# Tuning a nanobody against a bacterial monooxygenase

The nanobody covers a helix, a neighbouring strand and nearby loops on its target, an antibiotic biosynthesis monooxygenase from Actinomycetota. All structures and effects on binding described here are computed predictions, not laboratory measurements.

Target sequence: MHTVIVTLKAQPGKGQVIVDALAASLPDTRAYAGCKLVETYVDEDDPDTIILWEKWDERASQGTYMAWRGTQTPSPELAGALAAAPTFVHYTLKPGV

Starting nanobody: QVQLVESGGGLVQAGGSLRLSCAASRSISIFKYMGWYRQAPGKQRELVADITSRRIPYYADSVKGRFTIARDNAKNTAYLQMNSLKPEDTAVYYCNALDNGNWAEMLWGQGTQVTVSS

A model of the two together, with the target as the first chain:
Amino acid sequence: MHTVIVTLKAQPGKGQVIVDALAASLPDTRAYAGCKLVETYVDEDDPDTIILWEKWDERASQGTYMAWRGTQTPSPELAGALAAAPTFVHYTLKPGV
Amino acid sequence: QVQLVESGGGLVQAGGSLRLSCAASRSISIFKYMGWYRQAPGKQRELVADITSRRIPYYADSVKGRFTIARDNAKNTAYLQMNSLKPEDTAVYYCNALDNGNWAEMLWGQGTQVTVSS
């Protein structure tokens, strides 16, 4: 089980537009081979900062998904509402902490 | 723009070895991840291995124990040593680099063919 955190920064006042666009697109992400969980979180103090918490069966499955996503047409609603390209970071679980 | 050029592909018998190189036109020290994907005909491009700027490697389960990745920031080059090659390793291998996890800035080489005959 592997964890990825994706950070999306919305243009000022467009955080809800990002959330709505994700609601439309994330079912496809959840269906992709190796995806186990995708949850969306919004910063309570900044509604234009959105985090995806993703769990994958292995890191390579997420990497393969990313290569595939790069060949797909971006959501125009998502792309038009972002202030910057999304970033992602891989995390190692520390058992027993 | 940074350009990535792969080399070292070719035809090899099953059980053989190849070493892939990926030369970058500029410094690679800023790339958080650098490594290889592969794509067989009719299949999706899949992550094979990558290595962080701090030289922490990752290997897909299908290649773990057989492949070794390294990066040489002074030479702006990453290497993939592929041992115990199998026919299912046959694919075009693409070098990939990624700055600070920004997926819109994924950089790709042109690819090098690896063919493993039985």

Residues are numbered sequentially along each chain, not by an antibody scheme. At the start, the nanobody's framework lies against target Ala60, Gly63, Thr64 and Ala67 on the helix. Its binding loops, CDR1, CDR2 and CDR3, reach target Arg59 and Met66 on the same helix, and Phe88 and His90 on the strand.

Each step makes changes to the nanobody, starting from the baseline, the best design so far.

## Step 1

In CDR3, Asp99 has no steady contact, Asn102 grazes target Ala85, Pro86 and Thr87, and Ala104 just reaches target Ala85. What follows from p.Asp99Asn, p.Asn102Glu and p.Ala104Tyr?

Result: Computed binding goes up, and all three changes enter the baseline. Glu102 rests against target Ala85 and Tyr104 against target Arg69 and Pro86. Asn99 stays free, and binder Tyr33 leaves target Arg59. The larger side chains may cover more surface, though none is tested alone.

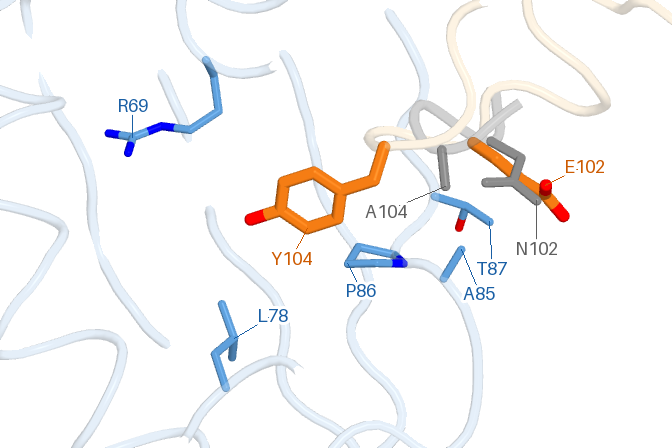
Changes p.Asn102Glu and p.Ala104Tyr near target Arg69, Ala85 and Pro86, with old side chains gray, new ones orange and target residues blue. Each close-up shows one of several predicted models, with close polar atoms joined by dashes; the discussion ignores those that don't recur across predictions.

## Step 2

Tyr33 in CDR1 touches target Phe88 and His90. Tyr58 in CDR2 engages target Glu58, Arg59 and Ala60, while Trp103 in CDR3 meets target Val6, Met66, Pro86 and Phe88. How do p.Tyr33Phe, p.Tyr58Asp and p.Trp103Phe fare?

Result: The variant scores far below the baseline. It cannot be placed reliably on the target, so its contacts are unknown. Trimming three interface aromatics together probably removes too much support.

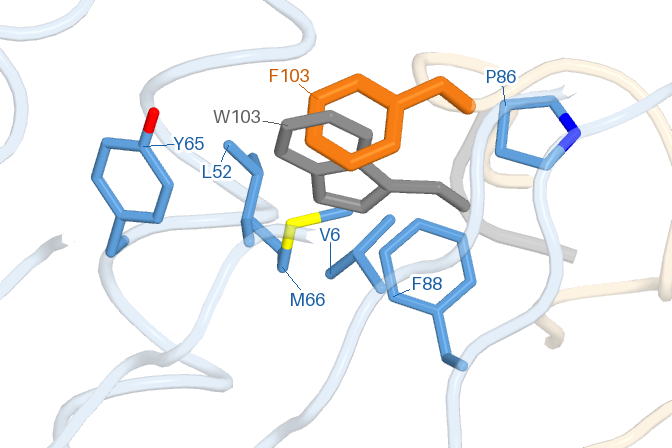
Change p.Trp103Phe with target Val6, Met66, Pro86 and Phe88.

## Step 3

Tyr58 hydrogen-bonds to target Glu58 and the backbone of target Ala60. In CDR3, Glu102 touches target Ala85 and Met106 touches target Met66. What do p.Tyr58Asp, p.Glu102Leu and p.Met106Gln do?

Result: Computed binding goes down sharply. Asp58 keeps only a contact with target Arg59, Leu102 skims target Ala85 and Pro86, and Gln106 hydrogen-bonds to the backbone of target Met66. That bond apparently cannot offset the lost tyrosine bonds and nonpolar packing.

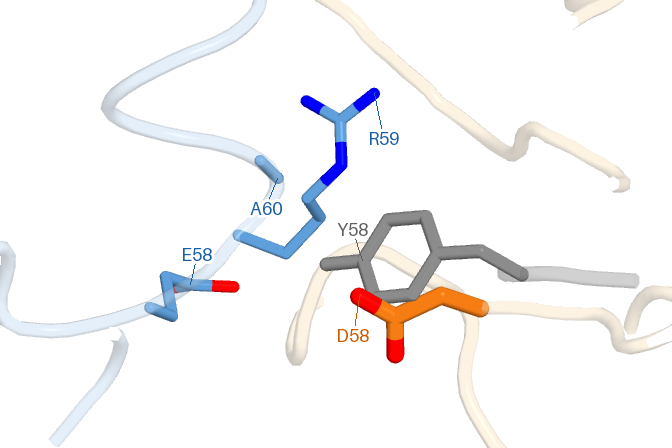
Change p.Tyr58Asp beside target Glu58, Arg59 and Ala60.

## Step 4

Within CDR3, Asn100 brushes target Thr87, Gly101 shares a backbone hydrogen bond with target Phe88, and Tyr104 lies against target Arg69 and Pro86. Where do p.Asn100Leu, p.Gly101Arg and p.Tyr104Asp lead?

Result: This is a poorer predicted binder. Leu100 gains target Phe88 and Tyr33 regains target Arg59, but Arg101 loses the backbone bond and Asp104 has no lasting partner. Glycine's flexibility may help the loop approach the strand.

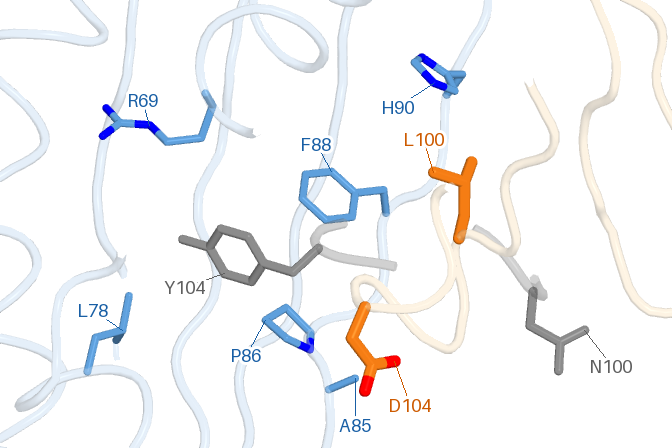
Changes p.Tyr104Asp and p.Asn100Leu with target Arg69, Pro86, Phe88 and His90.

## Step 5

Asp50 in CDR2 forms a salt bridge with target Arg59. What happens with p.Asp50Pro alone?

Result: The design is far inferior by the score, and no dependable bound arrangement emerges. Proline cannot pair with arginine's positive charge, and its ring may also distort the nanobody's backbone. Either effect could account for the drop.

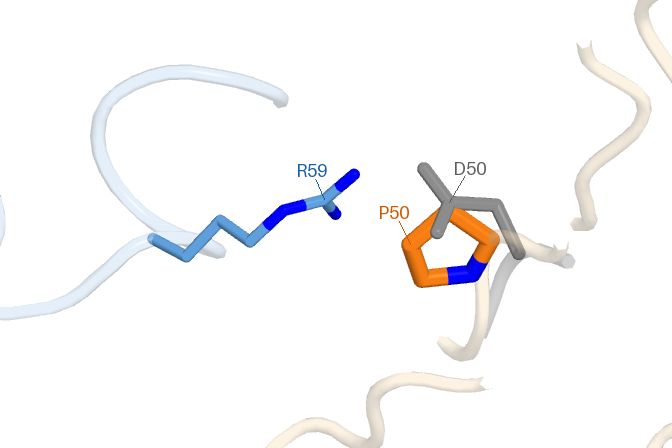
Change p.Asp50Pro near target Arg59, with the variant laid onto the earlier design's pose.

## Step 6

Tyr58 spans target Glu58 to Ala60, Glu102 touches target Ala85, and Glu105 in CDR3 has no steady partner. How does the design respond to p.Tyr58Asn, p.Glu102Asp and p.Glu105Asn?

Result: It scores below the baseline. Asn58 touches only target Arg59, Asp102 grazes target Pro86, and Asn105 remains free. Asparagine can form hydrogen bonds, but seems too short to reproduce those of Tyr58.

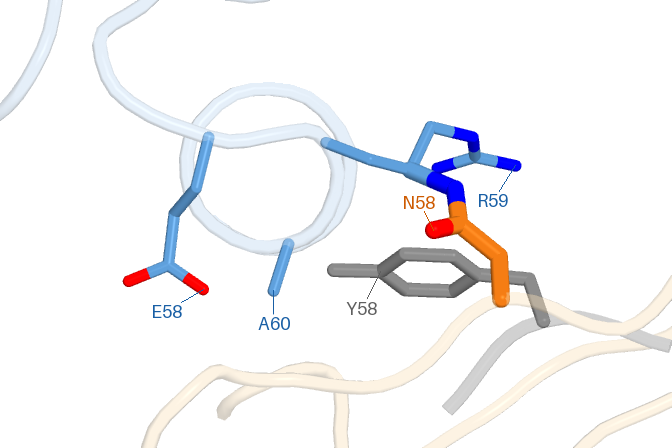
Change p.Tyr58Asn beside target Glu58, Arg59 and Ala60.

## Step 7

Tyr33 meets target Phe88 and His90, Gly101 bonds to the backbone of target Phe88, and Tyr104 covers target Arg69 and Pro86. What comes of p.Tyr33Gln, p.Gly101Ser and p.Tyr104Arg?

Result: The variant is a much poorer predicted binder. Gln33 hydrogen-bonds to target Arg59, but Ser101 has no steady contact and Arg104 only brushes target Pro74. Losing several holds on the strand and its adjoining loop is the likely cost.

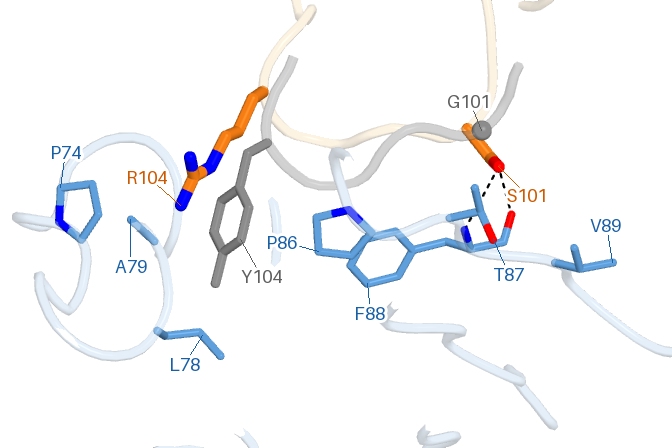
Changes p.Tyr104Arg and p.Gly101Ser with target Pro74, Pro86 and Phe88.

## Step 8

Tyr33 lies against target Phe88 and His90, Tyr58 against target Glu58 to Ala60, and Met106 against target Met66. What is the effect of p.Tyr33Trp, p.Tyr58Lys and p.Met106Tyr?

Result: Computed binding goes down steeply, leaving no trustworthy pose to inspect. Bulkier rings may crowd the interface, and lysine lacks tyrosine's flat face, but both explanations are conjecture.

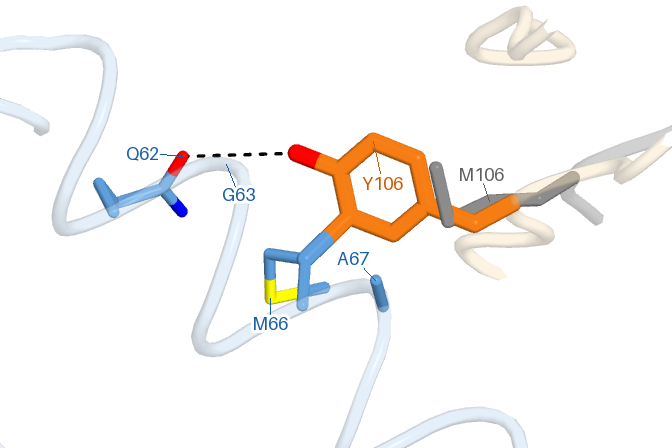
Change p.Met106Tyr with target Gln62, Gly63, Met66 and Ala67.

## Step 9

Leu98 in CDR3 makes a nonpolar contact with target Phe88. Which way does p.Leu98Asn move the prediction?

Result: The variant is superior by the score and becomes the baseline. Asn98 has no steady target contact, while Tyr33 returns to target Arg59. The contacts do not clearly explain the gain, although the loops may be settling differently.

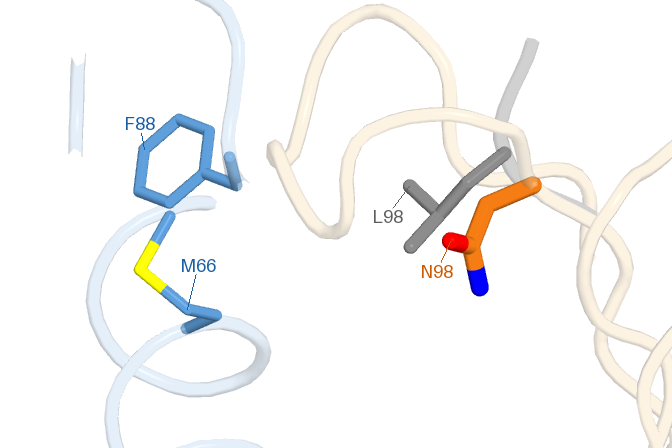
Change p.Leu98Asn near target Met66 and Phe88.

## Step 10

In this baseline, Tyr33 touches target Arg59, Asn100 grazes target Thr87 and Phe88, and Trp103 sits against target Arg69, Gly70 and Pro74. How do p.Tyr33Phe, p.Asn100Tyr and p.Trp103Leu turn out?

Result: Together they score far below the baseline. Tyr100 meets target Phe88 and Leu103 meets target Met66 and Phe88, while Phe33 only skims target Arg59 and His90. As in step 2, losing tryptophan's broad ring or the Tyr33 hydroxyl may be responsible.

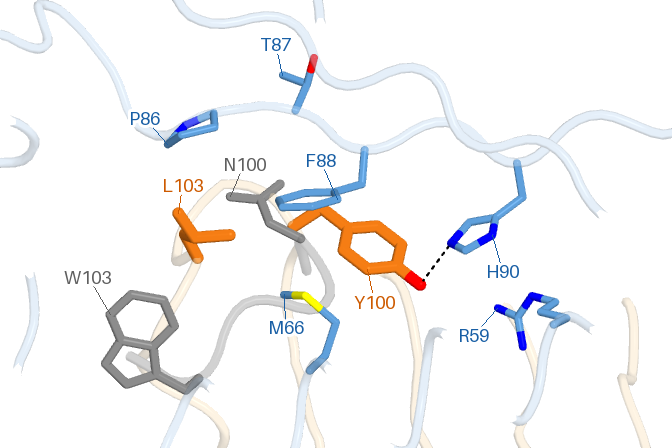
Changes p.Trp103Leu and p.Asn100Tyr near target Met66 and Phe88, with the old binder laid onto the new pose.

## Step 11

Tyr58 still lies over target Arg59 and Ala60, hydrogen-bonding to target Glu58 and the Ala60 backbone. What does p.Tyr58Asn do by itself?

Result: Computed binding goes down. Asn58 retains only target Arg59, and Tyr33 loses its own contact with that arginine. Because the change is isolated, it suggests that tyrosine's reach and ring matter here.

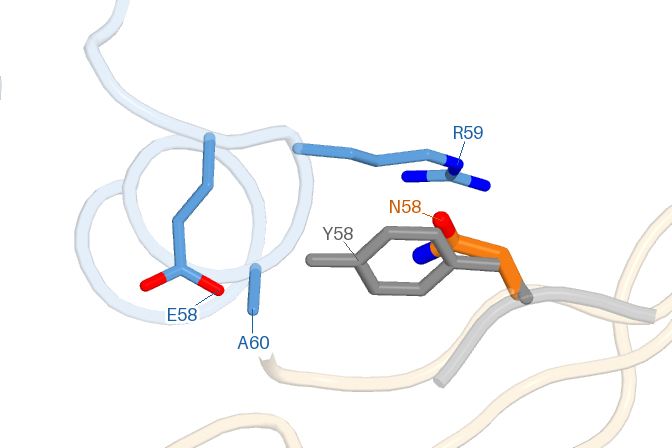
Change p.Tyr58Asn with target Glu58, Arg59 and Ala60.

## Step 12

Glu102 now has no steady contact with the target. What does p.Glu102His bring?

Result: The variant scores about level with the baseline, so Glu102 stays. His102 settles against target Pro86 and Phe88, which shows that an added contact need not improve predicted binding.

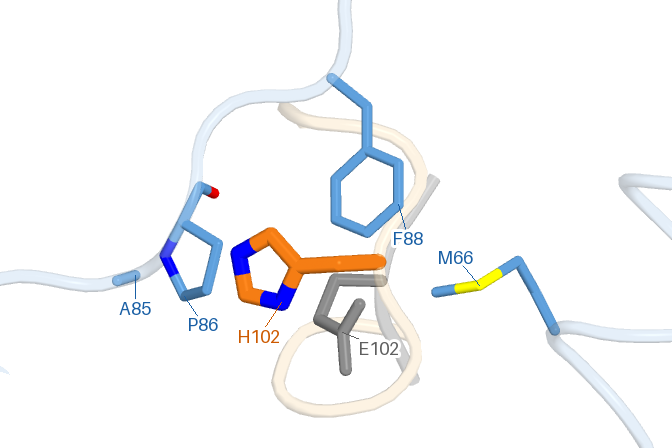
Change p.Glu102His near target Ala85, Pro86 and Phe88.

## Step 13

Tyr104 currently rests on target Ala85 and Pro86. What happens when p.Tyr104Phe removes its hydroxyl group?

Result: Computed binding is essentially unchanged, and the baseline keeps tyrosine. Phe104 still touches target Pro86, so the hydroxyl seems to contribute little.

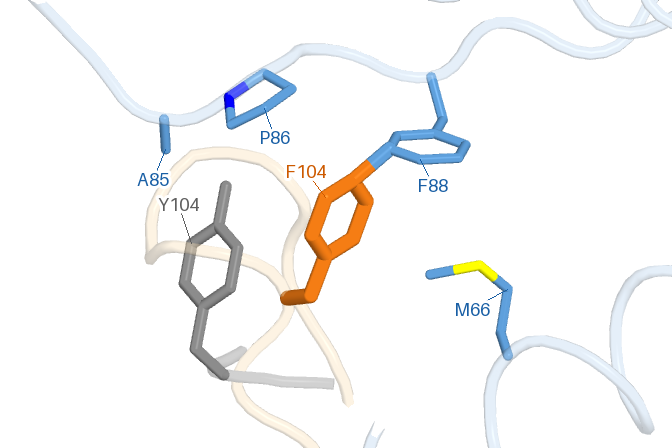
Change p.Tyr104Phe near target Ala85 and Pro86.

## Step 14

Tyr33 touches target Arg59, Tyr58 engages target Glu58 to Ala60, and Glu102 is free. How does a design with p.Tyr33Phe, p.Tyr58Ile and p.Glu102Tyr compare?

Result: It is inferior by the score. Phe33 moves to target His90, and Ile58 holds only target Arg59. Tyr102 covers target Ala85, Pro86 and Phe88, while Tyr104 gains target Pro74 and a hydrogen bond to the backbone of target Gln72. These additions probably fail to make up for losing Tyr58.

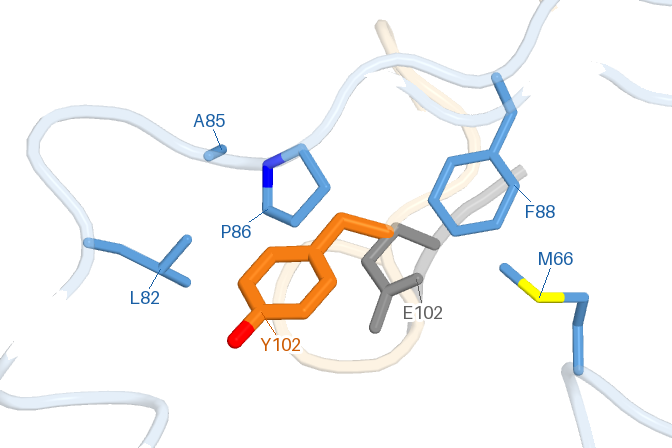
Change p.Glu102Tyr with target Ala85, Pro86 and Phe88.

## Step 15

Thr52 and Arg54 in CDR2 lack steady contacts, and Asn100 lightly brushes target Thr87 and Phe88. What follows from p.Thr52Ser, p.Arg54Lys and p.Asn100Glu?

Result: This is a better predicted binder, and all three changes join the baseline. Glu100 hydrogen-bonds to target Gln62 and His90 and lies against target Phe88 and His90, linking helix and strand. That is a plausible source of the gain, since Ser52 and Lys54 remain free, but the changes are not tested separately.

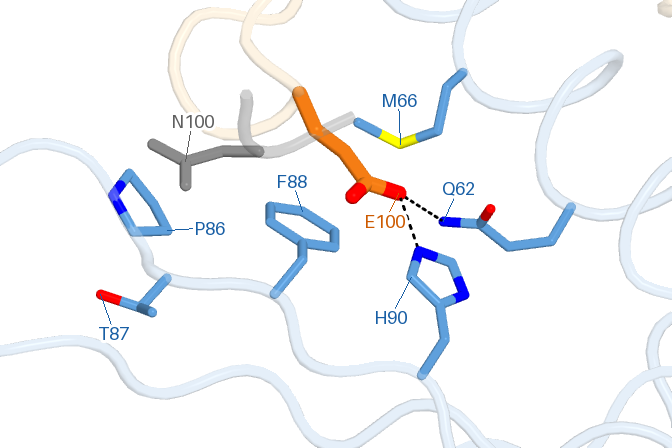
Change p.Asn100Glu with target Gln62, Phe88 and His90.

## Step 16

Tyr33 leans on target Arg59, Asp50 pairs with that arginine's charge, and Tyr104 now just reaches target Gly70. Where do p.Tyr33Asn, p.Asp50Asn and p.Tyr104Ser take the design?

Result: Computed binding goes down a long way, and the pose shifts. Asn33 and Asn50 hardly reach target Arg59, Ser104 has no steady partner, and Glu100 loses target Phe88 and His90. A weaker hold on the arginine may let the whole nanobody slip.

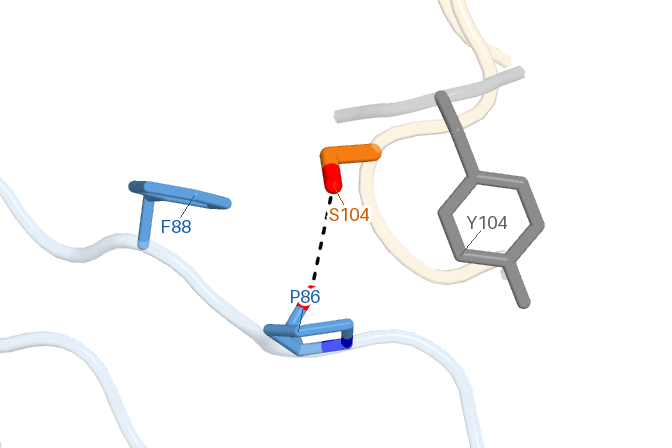
Change p.Tyr104Ser near target Pro86 and Phe88, with the old binder laid onto the new pose.

## Step 17

Lys32 in CDR1 grazes target Phe88, Tyr33 touches target Arg59, and Met106 sits on target Met66 and Ala67. What do p.Lys32Phe, p.Tyr33His and p.Met106Arg do?

Result: The variant scores far below the baseline. Phe32, His33 and Arg106 only skim target Phe88, Arg59 and Met66, respectively, and Glu100 again loses the strand. A charged side chain probably suits the nonpolar patch under position 106 poorly, though replacing Tyr33 may also contribute.

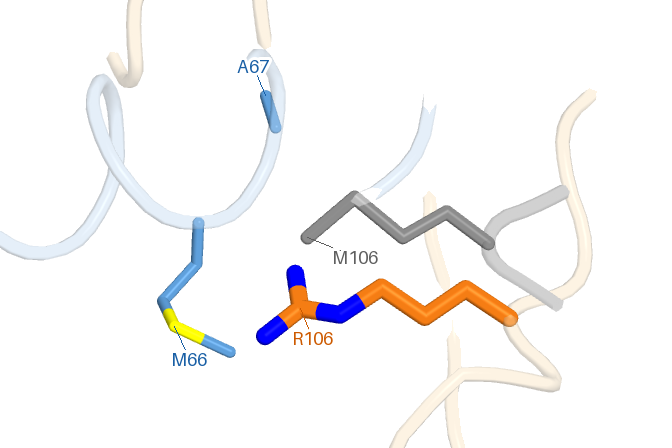
Change p.Met106Arg beside target Met66 and Ala67.

## Step 18

Tyr58 still bonds to target Glu58 and Ala60 while lying against the positively charged target Arg59. How does p.Tyr58Asp fare alone?

Result: It gives a poorer predicted binder. Asp58 forms a salt bridge with target Arg59, and Tyr33 gains a hydrogen bond to the same residue. However, the bonds to target Glu58 and Ala60 vanish, and Trp103 leaves target Met66. The new charge pair seems worth less than tyrosine's fit, and target Glu58 may repel the aspartate.

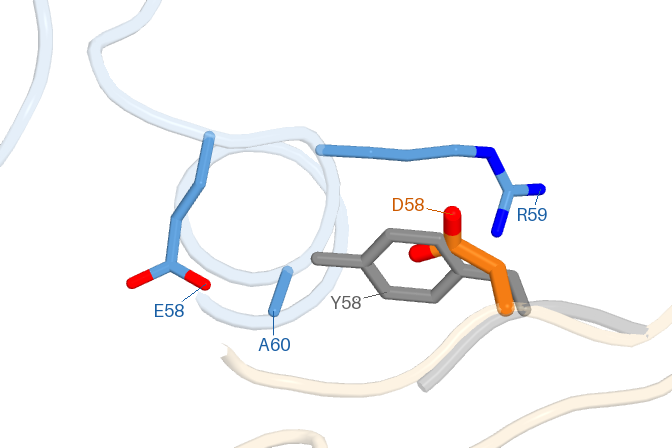
Change p.Tyr58Asp with target Glu58, Arg59 and Ala60.

## The final design

The best design comes from step 15 and scores far above the start, with a confidently predicted interface. It carries p.Thr52Ser, p.Arg54Lys, p.Leu98Asn, p.Asp99Asn, p.Asn100Glu, p.Asn102Glu and p.Ala104Tyr.

Final sequence: QVQLVESGGGLVQAGGSLRLSCAASRSISIFKYMGWYRQAPGKQRELVADISSKRIPYYADSVKGRFTIARDNAKNTAYLQMNSLKPEDTAVYYCNANNEGEWYEMLWGQGTQVTVSS

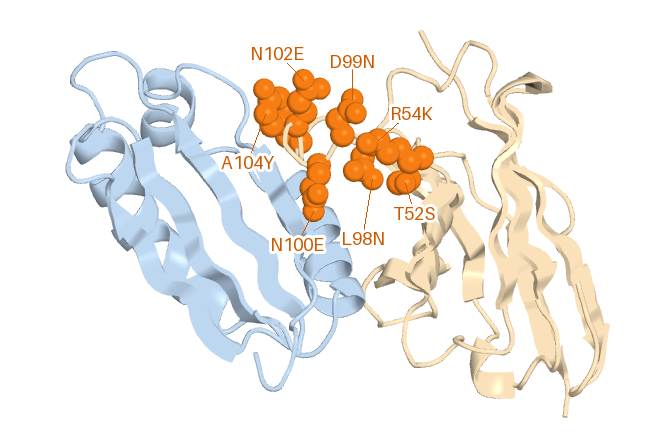
The whole final complex, with the target pale blue, the binder pale orange and side chains that differ from the start as orange spheres.

## What this target wants from a binder

Around target Arg59, the predictions favor an acidic Asp50 for the salt bridge and Tyr58 for combined packing and hydrogen bonding. Single replacements at either binder position lower computed binding. Tyr33 also looks worth keeping, although it is only ever changed alongside other residues.

Along the helix, binder Tyr37, Glu46, Leu47 and Trp108 cover small target residues, and no step tests them. Near target Met66, the predictions favor large, mostly nonpolar side chains, Trp103 and Met106, again on evidence from combined changes.

Toward the strand, the preferred CDR3 has a polar Asn98, a flexible Gly101 and Glu100, which reaches target Gln62 and His90. Of these, only Asn98 is tested alone. Binder position 102 tolerates histidine, and position 104 does about equally well with tyrosine or phenylalanine.

The predictions argue against shrinking several interface aromatics together, removing the charge at binder position 50, or trading the hydrogen bonds of Tyr58 for extra contacts elsewhere.